# Shaping a nanobody against the toxin YhaV

The target is the toxin YhaV from Planktothrix, or possibly one domain of it. Its binding site spans helices, a short stretch of strand and the C-terminal tail.

Target sequence: MNFLLCNGCKIYFHPAFLGYYNELVSRVKKLESKRNPDEFAKHPEVKLLKSLIRLITEIIPADPTATYFQLHGDLSNYKRVKKMGLEKRHRLFFKYNEDEKEIVILWLGFPRKQGDKKDCYTVFTKMVESGKFPDSFKELVEDSSIGNFEEF

Starting nanobody: QVQLQESGGGLVQAGGSLRLSCTASGRTFLLYTMGWFRQAPGKEREFVATVRAITDGTDYADSVKGRFTISRDNAKNTVYLQMNSLKPEDTAVYYCAASRRLVRRELSSFAYWGQGTQVTVSS

Computed backbone of the complex, before any changes:
């Protein structure tokens, strides 16, 4: 099984994240063909892609147990990134298995349209309750992959 | 696809400095990981430095860490290798390379290569 290795951590991507990520990359590629270098680099979606790659390959694997990733209550088995290059209402959710040094990137939560009243924690909680992410870390990894994360 | 052209090689005394440039044809190369490799006579081509696509994260071979700096200017589609404190063992043909992947060091991950520029460091 293929994984991304960063700072000793094996990194996998749940389809819920990969689906969005692949569409983001596709849109960035279109921007590259239509914009000059300065406009391209400043585009919000290019900045988002940059932030996601940095978070996944550098920031999260540097200290996956950092207290600022921790969630409490019903979501205490999960972690998320807020800020750190993400827009104010964006959250990158992940899970970490300390024994095996495995990280699964689960989902990027954000409001999909103006007027969306559900925050991403409410949506994520429903995903967890519906069984979208297996409770067993082994099964979660089996549902996950590296996809084409490293290719543009 | 992309075409790469190196420049800036030459003869320099040990302890001296050179700056290599590599210009890429085409649009922005922000989505390219750019790298420098080198090949000394009788040796295999080896990794020197990379600057990663998108994030601009850098990586260096242990033998050049602290002495060489890779950088890129996306407006000019150019990547640079600043080489300081040069030693005779840095003598090699230096190759610019590019990839559309988040790669680190492997030659096989780079699809595009320049023709190379000679760097000779005399003692």

Residues are numbered sequentially along each chain, without an antibody numbering scheme. All edits are to the nanobody, mostly in its binding loops, CDR1 to CDR3, and each variant is compared with the baseline, the best design so far. Structures and binding outcomes are model predictions, so experiments might show something different.

## 1. Positions 52 and 111

Leucine goes in place of Arg52 in CDR2, and aspartate in place of Ala111 in CDR3. Neither original touches the target steadily. Would this variant outcompete the baseline?

Yes, it is predicted to, and both edits stay. Neither new residue makes steady contact. The binder's Thr55 gains the target's Lys50, while its Thr28 leaves the target's Phe40 and its Arg101 loses a salt bridge. These contacts do not explain the gain.

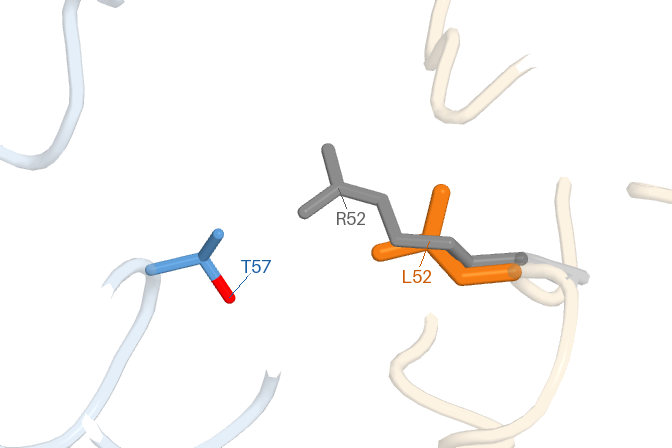
Leucine in place of Arg52 near the target's Thr57, with old side chains gray, new ones orange and target residues blue. Throughout, dashed lines are the polar contacts of just the one model drawn; the text follows the consensus of the predictions, so the two can differ.

## 2. Positions 53, 100 and 102

This variant has methionine in place of Ala53, histidine in place of Arg100 and aspartate in place of Leu102. All three originals contact the target's Phe152. Arg100 also forms a salt bridge with its Glu32, while Leu102 lies against its Ile53, Phe149 and Glu150. Would these edits mature affinity?

No, predicted affinity erodes sharply, and no reliable pose emerges. Losing the salt bridge or putting an acid in a greasy patch could each be responsible.

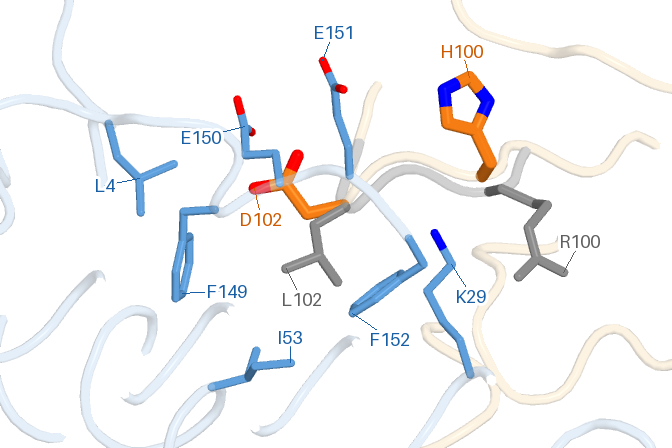
Aspartate in place of Leu102 and histidine in place of Arg100, overlaid on the earlier pose near the target's Phe149 and Phe152.

## 3. Positions 30, 53 and 103

Tyrosine goes in place of Leu30 in CDR1, isoleucine in place of Ala53, and methionine in place of Val103. Leu30 rests on the target's Phe40 and Ala41, Ala53 on its Phe152, and Val103 has no steady partner. Does this variant outperform the baseline?

Yes, modelled binding improves, and all three carry forward. Tyr30 additionally reaches the target's Val46, Met103 grazes its strand, and position 53 loses steady contact. The binder's Arg104 gains a salt bridge to the target's Glu150. Wider nonpolar coverage may help, though no edit can be credited alone.

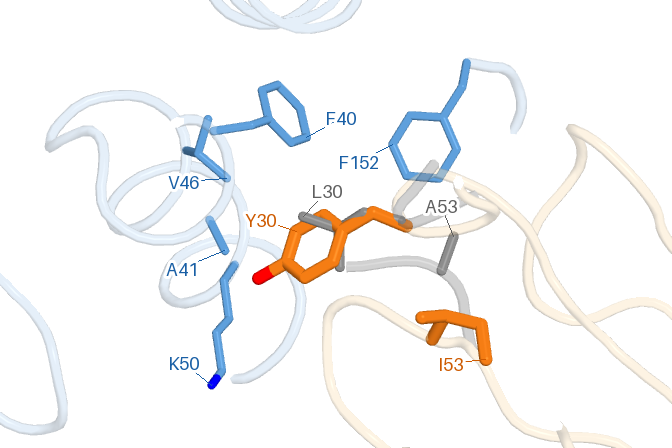
Tyrosine in place of Leu30 and isoleucine in place of Ala53, with the target's Phe40, Val46 and Phe152.

## 4. Position 30

Tyr30 covers the target's Phe40, Ala41 and Val46. Would tryptophan in place of Tyr30 be a step backward?

No, the prediction is more like standing still, so tyrosine stays. Tryptophan loses the target's Val46, and CDR3 lets go of Glu150, but new hydrogen bonds reach the target's Glu58 and Glu151. These changes may cancel out.

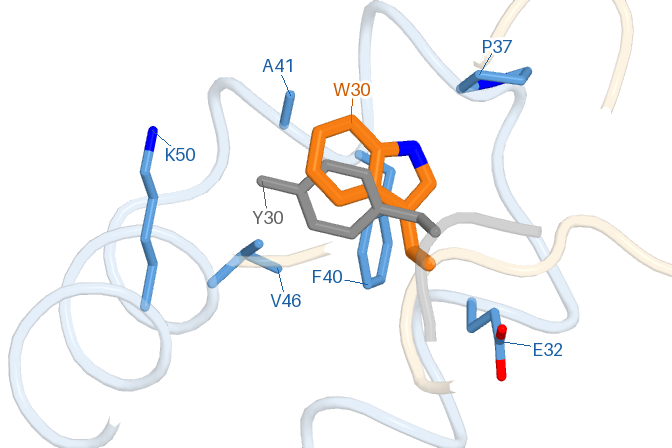
Tryptophan in place of Tyr30, with the target's Phe40, Ala41 and Val46.

## 5. Positions 52 and 104

Tryptophan goes in place of Leu52, which brushes the target's Ile53 and Phe152, and aspartate in place of Arg104, which pairs with its Glu150. Would this variant outcompete the baseline?

No, it is expected to lose. Neither new residue holds a contact, although the binder's Arg101 takes up the salt bridge to Glu150. An acid probably suits the acidic tail poorly, but tryptophan's bulk could also matter.

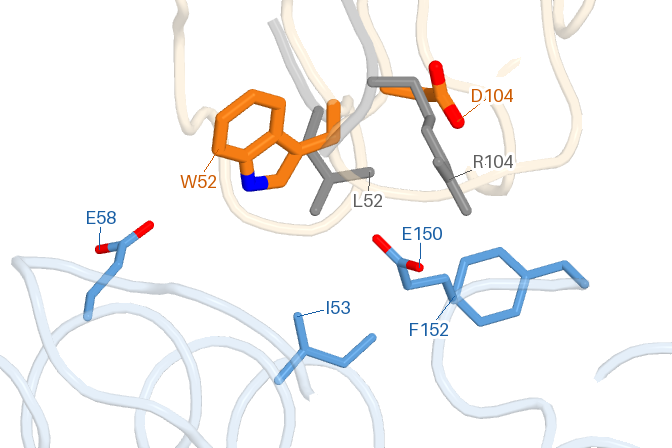
Tryptophan in place of Leu52 and aspartate in place of Arg104, with the target's Ile53, Glu150 and Phe152.

## 6. Positions 28 and 31

In CDR1, isoleucine goes in place of Thr28, which touches the target's Pro37, and histidine in place of Leu31, which nestles among its Val28, Lys29, Glu32, Phe40 and Phe152. Would these edits mature affinity?

No, computed affinity falls steeply. The pose shifts: Ile28 only skims the target's Glu32, His31 keeps just Phe152, and the binder's Arg100 loses its salt bridge and backbone bond. A polar ring may fit leucine's niche badly.

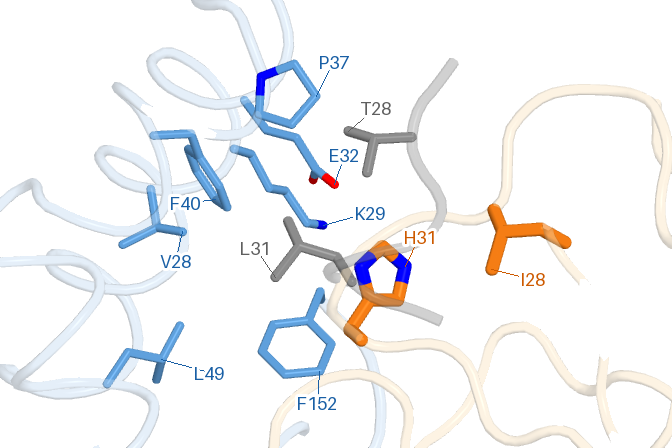
Histidine in place of Leu31 and isoleucine in place of Thr28, with the target's Glu32, Pro37 and Phe152.

## 7. Positions 31 and 57

Serine goes in place of Leu31, in that same niche, and leucine in place of Gly57, a CDR2 residue just touching the target's Glu58. Does this variant outperform the baseline?

No, it is predicted to underperform badly, with no dependable pose. Serine may leave the niche empty, and losing glycine may strain the loop.

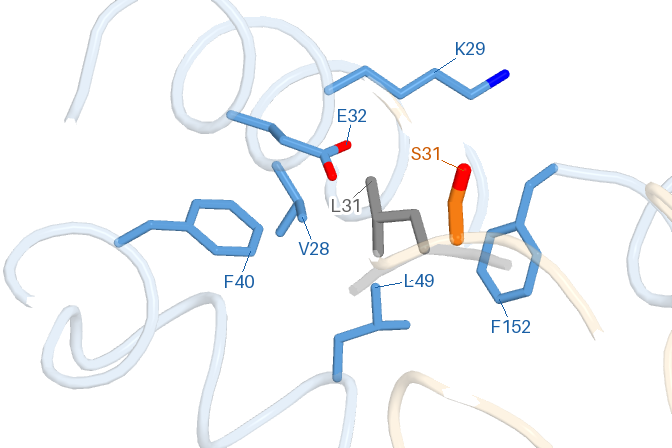
Serine in place of Leu31, with the target's Val28, Phe40 and Phe152.

## 8. Position 102

Leu102 lies against the target's Ile53, Phe149, Glu150 and Phe152, with a backbone hydrogen bond to Glu150. Would isoleucine in place of Leu102 be a step backward?

No, it is a predicted step forward and joins the baseline. Isoleucine keeps everything but the contact with the target's Ile53. The contacts leave the gain unexplained, though branching near the backbone might favor an extended shape alongside the tail.

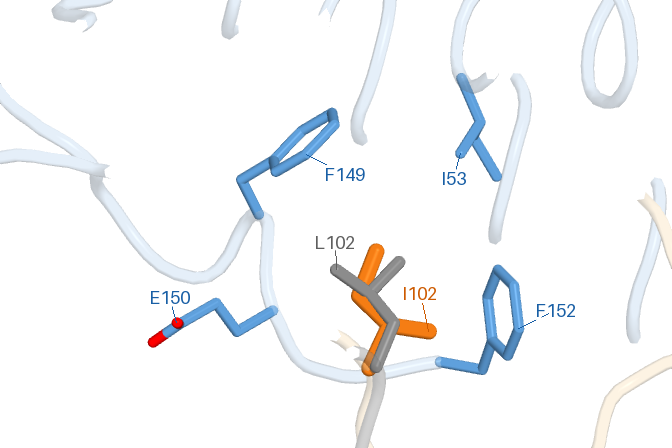
Isoleucine in place of Leu102, with the target's Phe149, Glu150 and Phe152.

## 9. Positions 32, 54 and 55

This variant has arginine in place of Tyr32, valine in place of Ile54 and glutamine in place of Thr55. Tyr32 has no steady partner, Ile54 meets the target's Leu49 and Lys50, and Thr55 its Ile53 and Arg54. Would it outcompete the baseline?

No, it is expected to lose heavily, and its placement is uncertain. CDR2's fit against the helix may be disrupted, but the three effects cannot be separated.

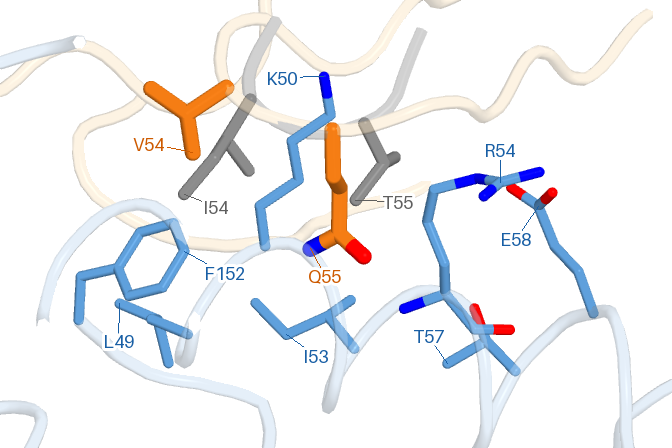
Glutamine in place of Thr55 and valine in place of Ile54, overlaid on the earlier pose beside the target's Leu49, Lys50 and Arg54.

## 10. Positions 54 and 102

Tyrosine goes in place of Ile54, which meets the target's Leu49 and Lys50, and arginine in place of Ile102, which lies along its tail. Would these edits mature affinity?

No, modelled affinity drops greatly, and no convincing pose remains. Tyrosine may crowd the helix, or arginine may bring charge where the tail's phenylalanines favor hydrocarbon.

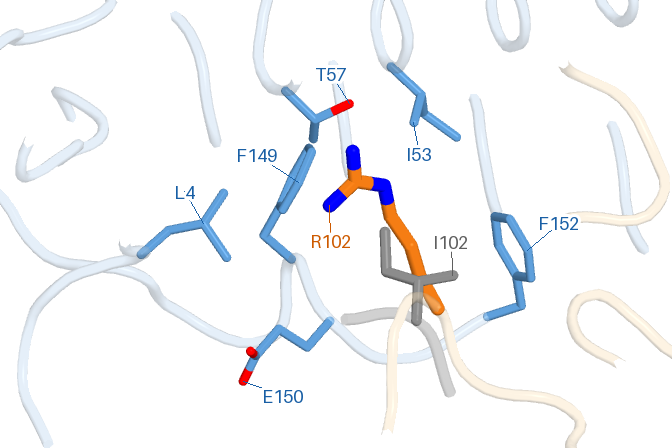
Arginine in place of Ile102, overlaid on the earlier pose beside the target's Phe149, Glu150 and Phe152.

## 11. Position 31

Leu31 sits among the target's Val28, Lys29, Glu32, Phe40 and Phe152. Does phenylalanine in place of Leu31 outperform the baseline?

No, predicted binding is far weaker. The ring trades the target's Phe40 for Leu49, the binder's Thr28 and Tyr30 each lose a contact, and its Arg100 loses the salt bridge. Being hydrophobic seems insufficient here; leucine's size and shape probably matter too.

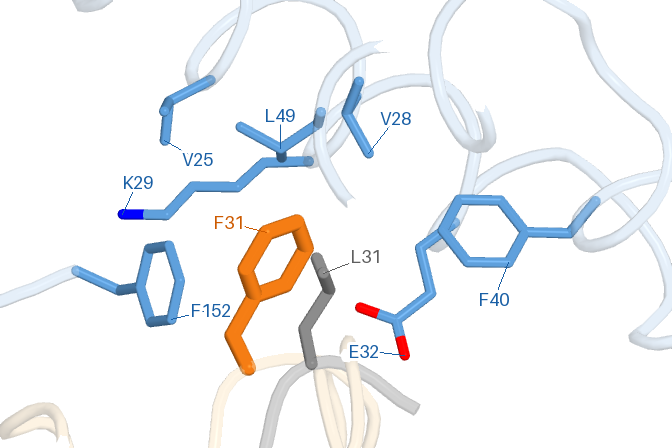
Phenylalanine in place of Leu31, with the target's Glu32, Phe40 and Leu49.

## 12. Position 54

Ile54 rests against the target's Leu49 and Lys50. Would serine in place of Ile54 be a step backward?

Yes, computed binding worsens greatly, with no trustworthy pose. Small, polar serine probably cannot cover the target's leucine and the hydrocarbon stem of its lysine.

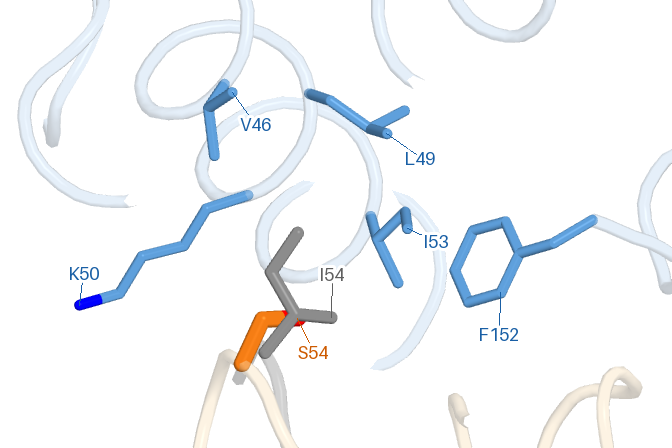
Serine in place of Ile54, overlaid on the earlier pose beside the target's Leu49 and Lys50.

## 13. Positions 52 and 103

Arginine goes in place of Leu52 and valine in place of Met103, restoring two starting residues. Leu52 brushes the target's Ile53 and Phe152, while Met103 now rests on its Leu4 and Thr57. Would this variant outcompete the baseline?

No, it is predicted to lose by a wide margin. Arg52 hydrogen-bonds to the target's Thr57, but Val103 makes no steady contact. Methionine's reach, leucine's lack of charge, or both may be valuable.

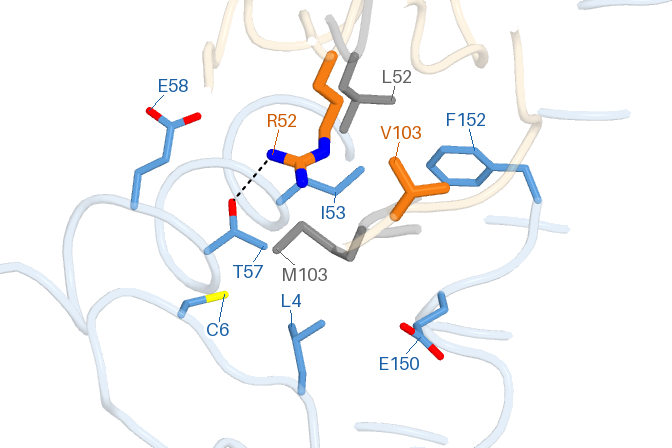
Valine in place of Met103 and arginine in place of Leu52, with the target's Leu4 and Thr57.

## 14. Position 54

The baseline's Ile54 contacts the target's Leu49 and Lys50. Would lysine in place of Ile54 mature affinity?

No, expected affinity erodes severely, and the model finds no secure pose. A positive charge beside the target's Lys50 is likely unwelcome and, as with serine, the branched nonpolar surface is lost.

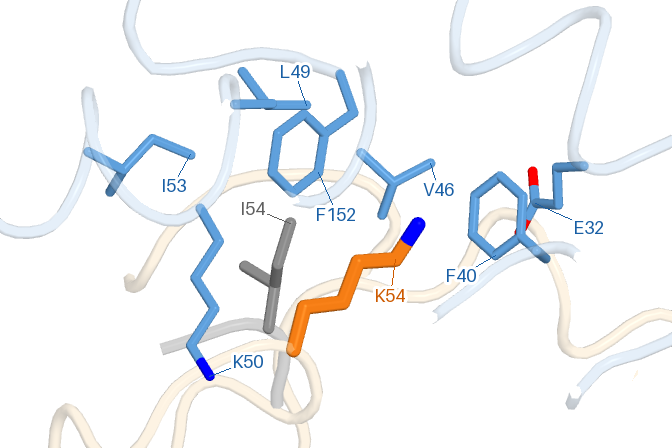
Lysine in place of Ile54, overlaid on the earlier pose beside the target's Leu49 and Lys50.

## 15. Position 32

Tyr32 in CDR1 makes no steady contact with the target. Does phenylalanine in place of Tyr32 outperform the baseline?

No, they are predicted to perform alike, and tyrosine stays. Phenylalanine only grazes the target's Glu32 and Phe152, suggesting that the hydroxyl matters little.

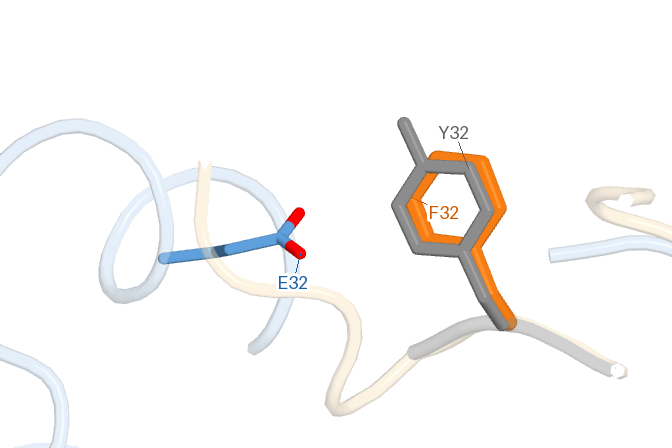
Phenylalanine in place of Tyr32, with the target's Glu32.

## 16. Positions 31 and 104

Glutamine goes in place of Leu31, in its niche by the target's Val28 and Phe40, and asparagine in place of Arg104, the partner of its Glu150. Would this be a step backward?

Yes, modelled binding is much worse. Gln31 hydrogen-bonds to the target's Glu32 but leaves Val28 and Phe40, the binder's Tyr30 loses the target's Ala41 and Val46, and Asn104 holds nothing. New hydrogen bonds apparently cannot repay the lost packing and salt bridge.

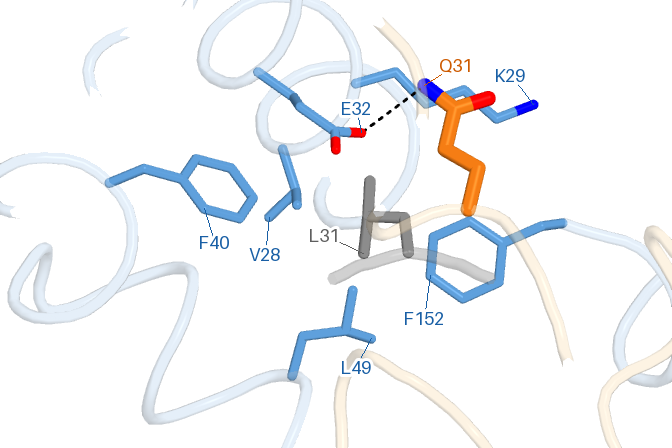
Glutamine in place of Leu31, with the target's Val28, Glu32 and Phe40.

## What does this target want from a binder?

The best design is variant 8, carrying Tyr30, Leu52, Ile53, Ile102, Met103 and Asp111. It is predicted to bind far better than the starting nanobody, with a confidently modelled interface.

Final sequence: QVQLQESGGGLVQAGGSLRLSCTASGRTFYLYTMGWFRQAPGKEREFVATVLIITDGTDYADSVKGRFTISRDNAKNTVYLQMNSLKPEDTAVYYCAASRRIMRRELSSFDYWGQGTQVTVSS

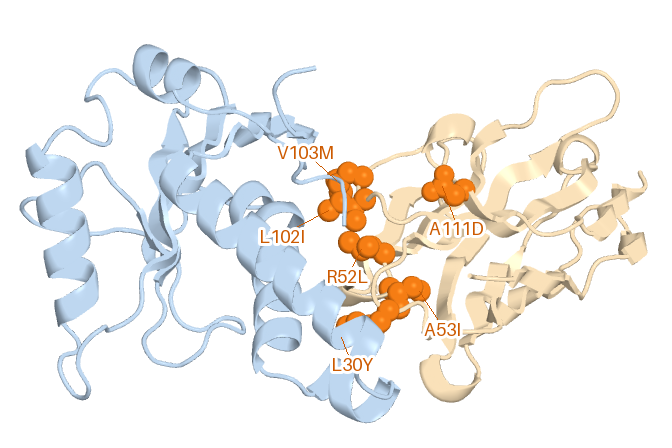
The final complex, with the target pale blue, the binder pale orange and side chains that differ from the start as orange spheres.

The predictions favor well-fitted nonpolar side chains on all three loops: Leu31 between the target's Val28, Phe40 and Phe152; Ile54 against its Leu49 and Lys50; and Ile102 along its tail. Either tyrosine or tryptophan suits position 30. Leu52 and Met103 belong to the favored set, though neither is tested alone.

Around this core, the favored design pairs the binder's Arg100, Arg101 and Arg104 with the target's Glu32, Glu151 and Glu150, respectively, while positions 100 and 102 bond to the tail's backbone. The predictions argue against phenylalanine at 31 and serine or lysine at 54. Less directly, since other edits accompany them, they discourage polar residues at 31, charge at 102 and removing the arginines at 100 or 104.